The starting design was a 121-residue nanobody, modelled against a mostly helical surface of a Nif11 domain-containing protein from Lentisphaerota. All structures and outcomes described here were computed, and no binding was measured.

Target sequence: MSVESARAFCMRLMADEEFQASLGKAESVDAIKEIIKKDNYDFTQHDLLKIVSELTGKKMTAEELEHEVVGFYRDEVAAGNPKAVENVTGWFRSI

Starting nanobody: QVQLVESGGGLVQAGGSLRLSCAASGFTFSEAFLWWYRQAPGKEREWVAAINPGGDFSWYADSVKGRFTISRDNAKNTVYLQMNSLKPEDTAVYYCNVQLLRYVFSGTRYWGQGTQVTVSA

Residues are numbered sequentially along each chain, without an antibody numbering scheme. The binder's CDR3 supplied much of the interface: F105 nestled among the target's C10, L13, M14, V52 and F72, while R102 and Y103 met the acidic pair D75 and E76. The binder's F33, W35, W47 and W59 covered a largely nonpolar patch formed by the target's M11, M14, A15 and L55. This was the first working design, the one to beat.

## Design 1: L101W

L101W gave a predicted looser binder than the working design. In CDR3, L101 had only grazed the target's M14. The variant could not be placed reliably, so its contacts could not show whether the bulky indole crowded the site.

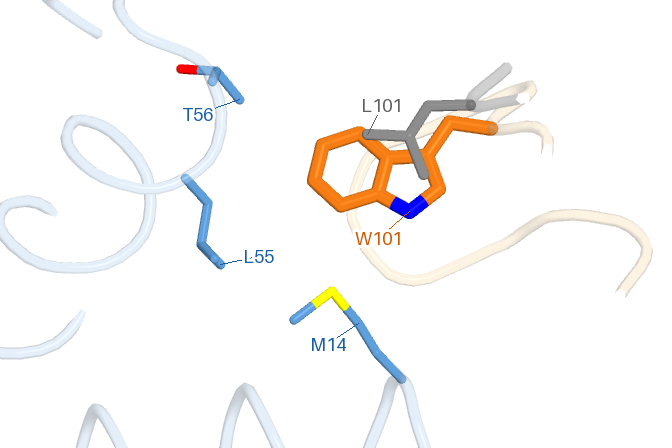
L101W near the target's M14, L55 and T56, with the old side chain gray, the new one orange and target residues blue. In every panel, a dashed line is a polar contact in that particular model; the text counts only contacts that most of the models share.

## Design 2: W59Q and Y103H

With W59Q and Y103H, the modelled interaction lost much of its strength. W59 in CDR2 had rested on the target's R7, M11 and L55. Y103 had lain along E68, G71, F72, D75 and E76, hydrogen bonding to R74 and D75. Both side chains shrank, but no dependable pose emerged to apportion the loss.

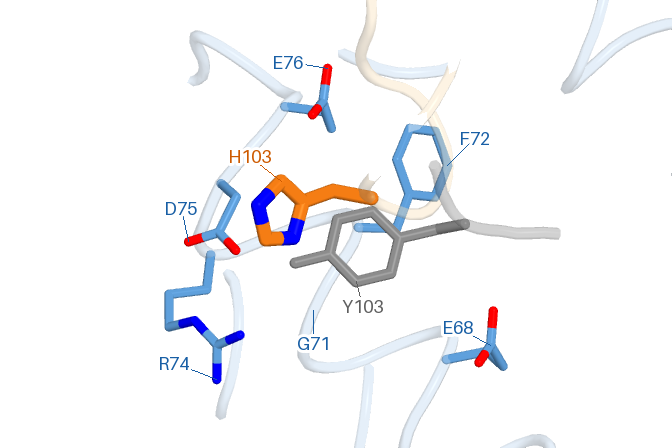
Y103H, laid onto the earlier pose, beside the target's F72, R74, D75 and E76.

## Design 3: F57I and Y103W

When F57I and Y103W were applied, binding was expected to weaken. The first removed a CDR2 ring lying against the target's E54, and the second exchanged a phenol for a larger ring without a hydroxyl. The pose was uncertain, and either could have been responsible.

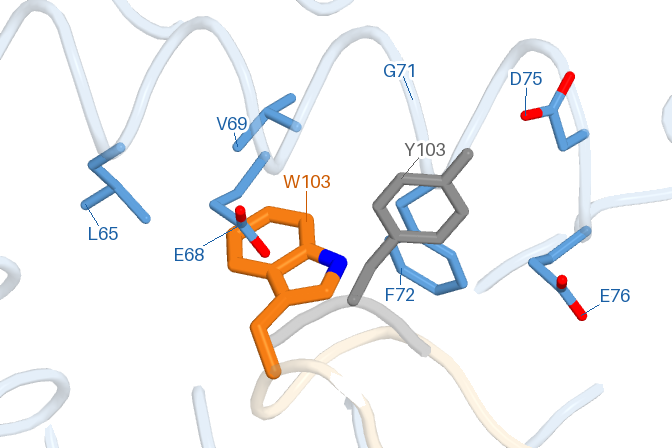
Y103W, overlaid on the earlier pose, near the target's E68, F72, D75 and E76.

## Design 4: Y103S

The Y103S variant was predicted to bind worse. Serine kept a hydroxyl but was probably too short to reach the target's R74 and D75 or to cover F72, although no trustworthy pose confirmed this.

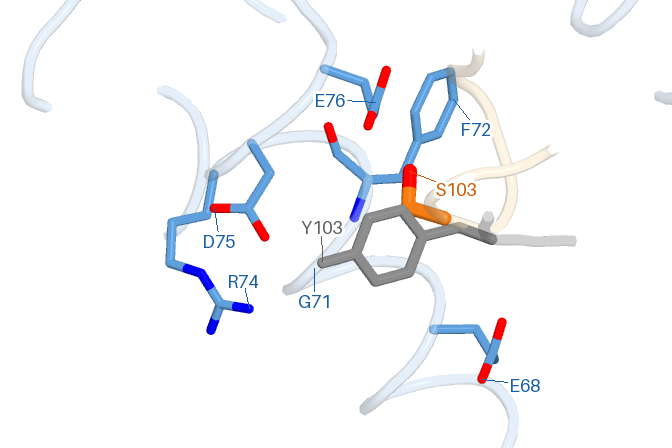
Y103S, superimposed on the earlier pose, with the target's F72, R74 and D75.

## Design 5: F33S and F57Y

F33S and F57Y together made a looser binder in the model. Serine removed a CDR1 ring that had touched the target's M14 and L55, while tyrosine added a hydroxyl to the ring beside E54. Lost nonpolar contact was a plausible cause, but the pose was unresolved and neither mutation was tested alone.

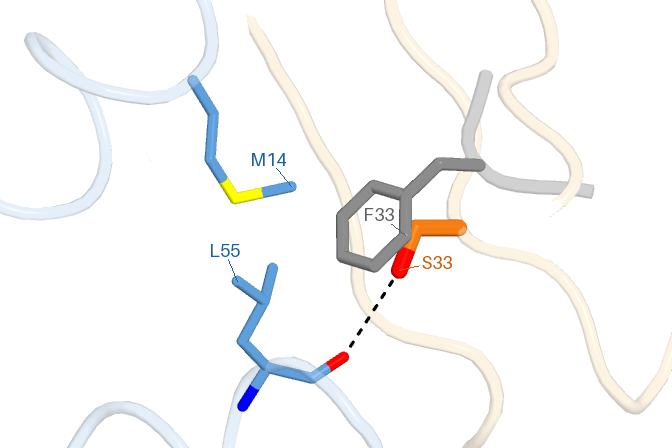
F33S beside the target's M14 and L55.

## Design 6: Y103A

The computed interaction lost strength with Y103A. A methyl group could offer neither tyrosine's hydrogen bonds nor its broad contact with the target helix. Placement was again unreliable, but the result suggested that this position needed reach.

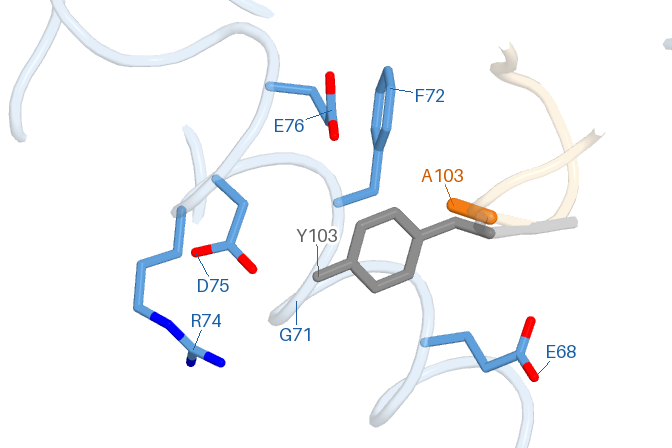
Y103A facing the target's E68, G71, F72 and R74 through E76.

## Design 7: Y103K

On introducing Y103K, the predicted hold on the target weakened. Lysine might have paired with the target's D75 or E76, yet the model settled on no convincing pose. Length and positive charge were apparently insufficient in this background.

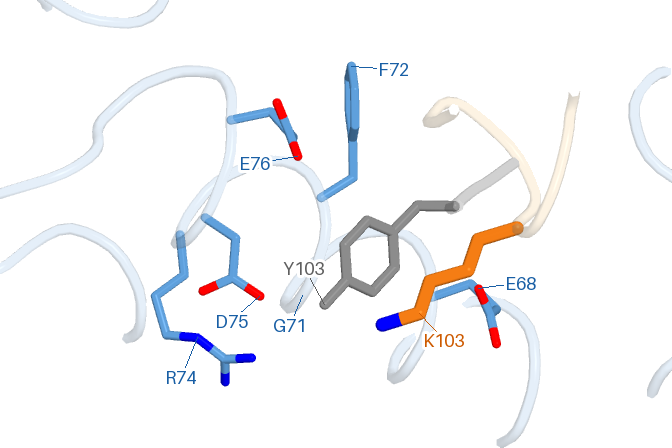
Y103K near the target's R74, D75 and E76.

## Design 8: A50L and Y103H

The variant carrying A50L and Y103H was predicted to bind about as well as the working design. In CDR2, leucine turned a marginal contact with the target's M11 into a firm one. Histidine still touched G71, F72 and E76 but lost tyrosine's hydrogen bonds. Elsewhere, the binder's F57 replaced W59 against L55, and F105 left F72 while gaining a backbone hydrogen bond to Q20. Gains and losses may have cancelled, and neither mutation was kept.

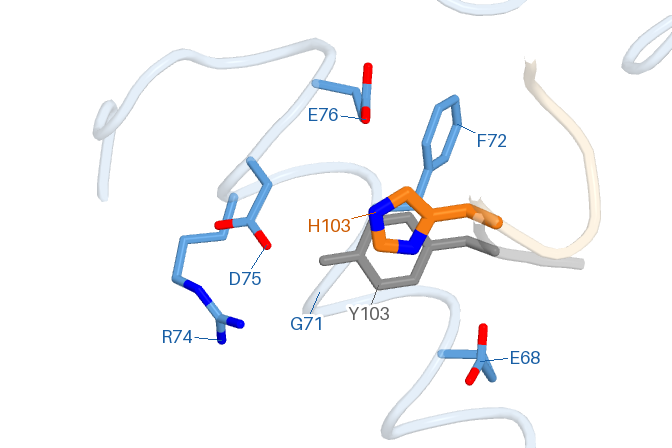
Y103H alongside the target's G71, F72, D75 and E76.

## Design 9: F33L

F33L yielded a binder modelled to be about as tight as the working design. Leucine preserved the contacts with the target's M14 and L55, suggesting that nonpolar bulk mattered more here than aromaticity. The starting sequence remained the working design.

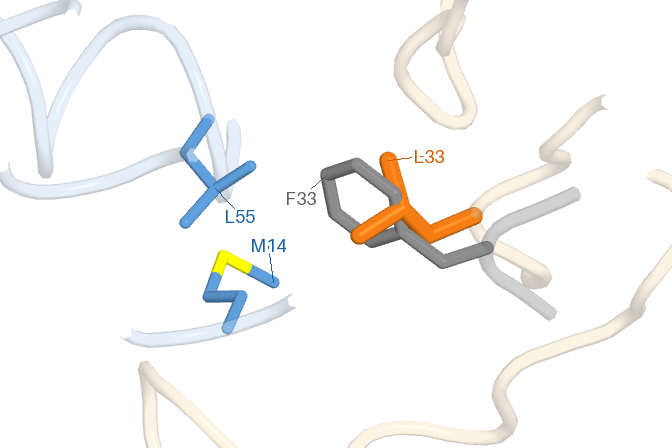
F33L against the target's M14 and L55.

## Design 10: P53M

With P53M, the predicted interaction gained strength. In CDR2, proline had only brushed the target's L55, whereas the longer, flexible methionine settled against T56. The binder's F105 also traded contact with F72 for L55. The added contact at T56 plausibly explained the gain, and this became the working design.

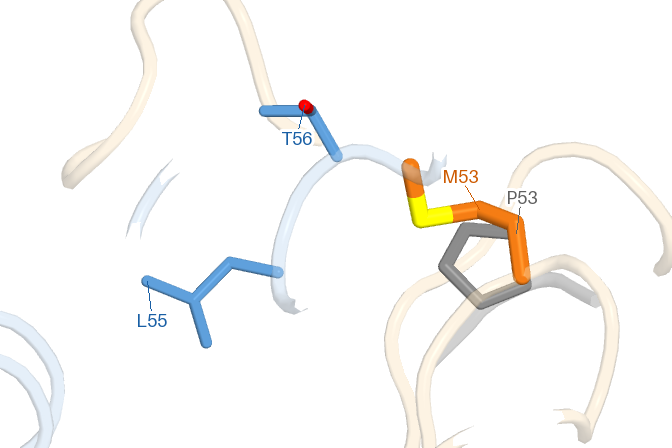
P53M next to the target's L55 and T56.

## Design 11: W59Y and Y103R

When W59Y and Y103R were added, binding was predicted to strengthen greatly. Y59 retained tryptophan's contacts with the target's R7, M11 and L55, and now hydrogen bonded to E54. R103 still lay along G71 and F72 and formed salt bridges with D75 and E76, despite the like charge of R74 nearby. Its flat guanidinium may have combined surface contact and charge pairing in a way lysine could not, though lysine had been tried in a different background.

Meanwhile, the binder's R102 lost its salt bridge to D75, V104 left T56, and F105 returned from L55 to F72. Both mutations were carried into the working design, their separate contributions unresolved by this comparison.

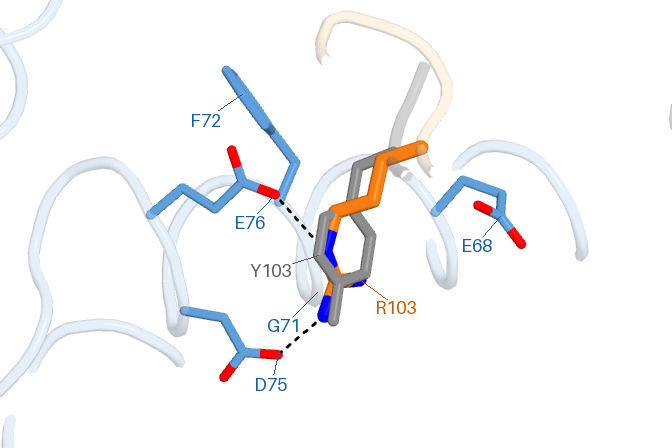
Y103R beside the target's G71, F72, D75 and E76.

## Design 12: F57S and F105G

The variant with F57S and F105G was expected to bind far worse. Glycine removed the ring that had filled the hollow lined by the target's C10, L13, M14, V52 and F72, and serine removed the ring against E54. Both losses could have mattered, and no reliable pose distinguished them.

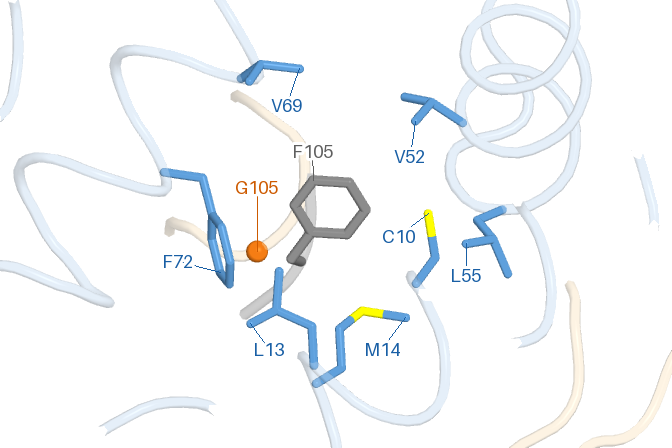
F105G amid the target's C10, L13, M14, V52 and F72.

## Design 13: W35V and L101I

W35V and L101I produced a much looser binder in the prediction. W35 in CDR1 had spanned the target's M11, M14 and A15, but valine reached only A15. Although I101 leaned more fully on M14, the whole binder shifted. Its F33 exchanged L55 for M11, W47 left M11, and N52 lost its hydrogen bond to the E54 backbone.

New links from the binder's Y37 to the A15 backbone and from R45 to E17 evidently did not compensate. Loss of the broad indole may have driven the shift, but the mutations were not separated.

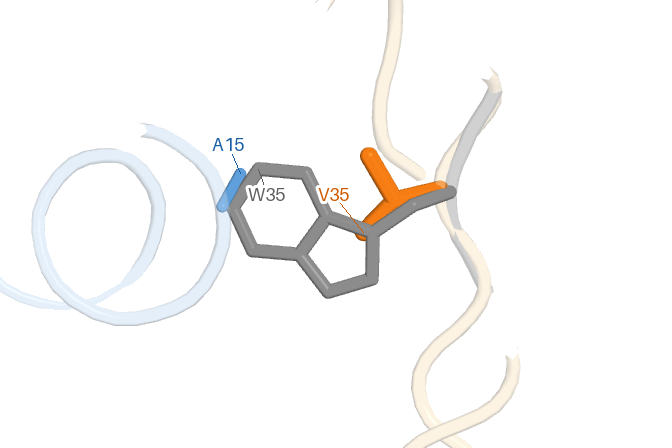
W35V by the target's A15, with the old binder laid onto the new pose.

## Design 14: F57V

The modelled interaction lost a great deal of strength with F57V. Valine still touched the target's E54, and the binder's R103 lost its close packing against E76 while keeping the salt bridge. These small changes did not explain so large a drop, though a broad ring may have supported the interface better than a short, branched side chain.

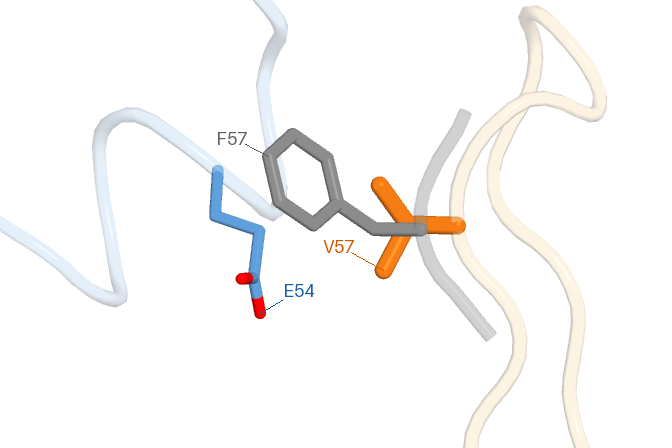
F57V against the target's E54.

## Design 15: Y59W

When Y59W restored the original tryptophan, binding was expected to weaken. The indole touched the target's R7, M11, E54 and L55 but lacked the hydrogen bond to E54. This reversal isolated a benefit of Y59 in the working design, probably arising from its hydroxyl.

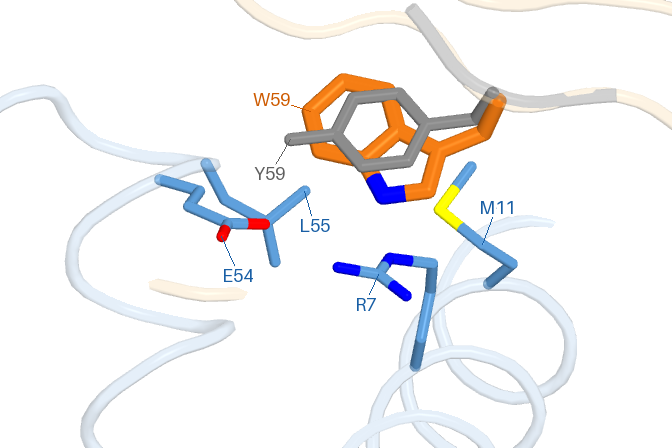
Y59W among the target's R7, M11, E54 and L55.

## Design 16: R109T

The R109T variant bound worse in the model. From CDR3, arginine had hydrogen bonded to the backbone of the target's M14. Threonine, presumably too short, made no persistent contact with the target.

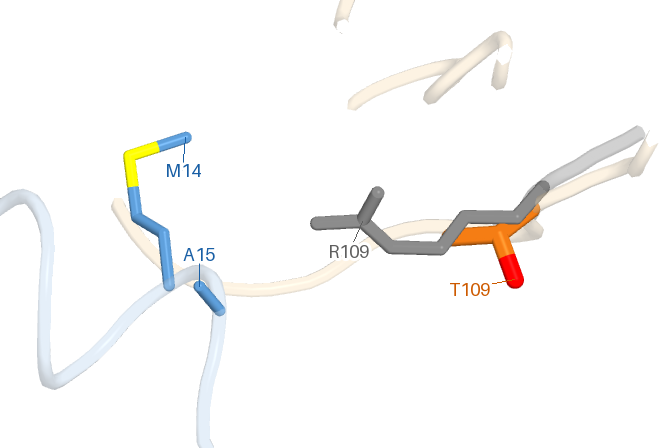
R109T near the target's M14 and A15.

## The resulting interface

Design 11, carrying P53M, W59Y and Y103R, was the best overall. It was predicted to bind far better than the starting design, although its modelled interface was only moderately certain.

Final sequence: QVQLVESGGGLVQAGGSLRLSCAASGFTFSEAFLWWYRQAPGKEREWVAAINMGGDFSYYADSVKGRFTISRDNAKNTVYLQMNSLKPEDTAVYYCNVQLLRRVFSGTRYWGQGTQVTVSA

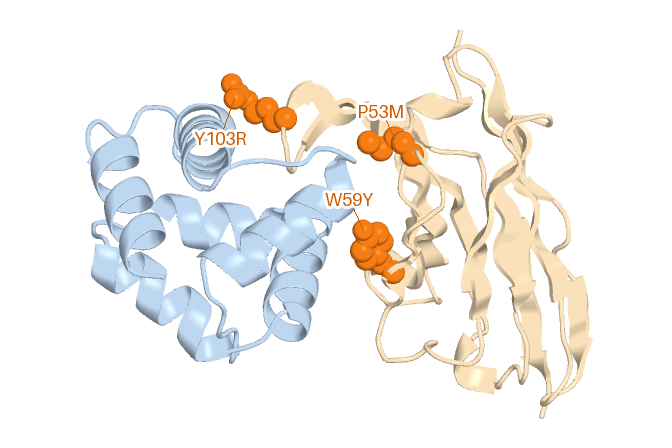
The final complex, with the target pale blue, the binder pale orange and side chains that differ from the start as orange spheres.

The predictions favored broad nonpolar coverage of the target's M11, M14 and L55, bordered by polar contacts. Binder position 33 accepted phenylalanine or leucine, while W35 and F105 appeared to be anchors, though each was changed only alongside another residue. In CDR2, the model preferred methionine at 53 to reach T56, phenylalanine over valine at 57, and tyrosine at 59 to hydrogen bond with E54. In CDR3, the best design used arginine at 103 to engage D75 and E76, and arginine at 109 to reach the M14 backbone.

The predictions argued against short side chains at 57, 103 and 109, against tryptophan at 101, and against assuming that lysine could stand in for arginine at 103.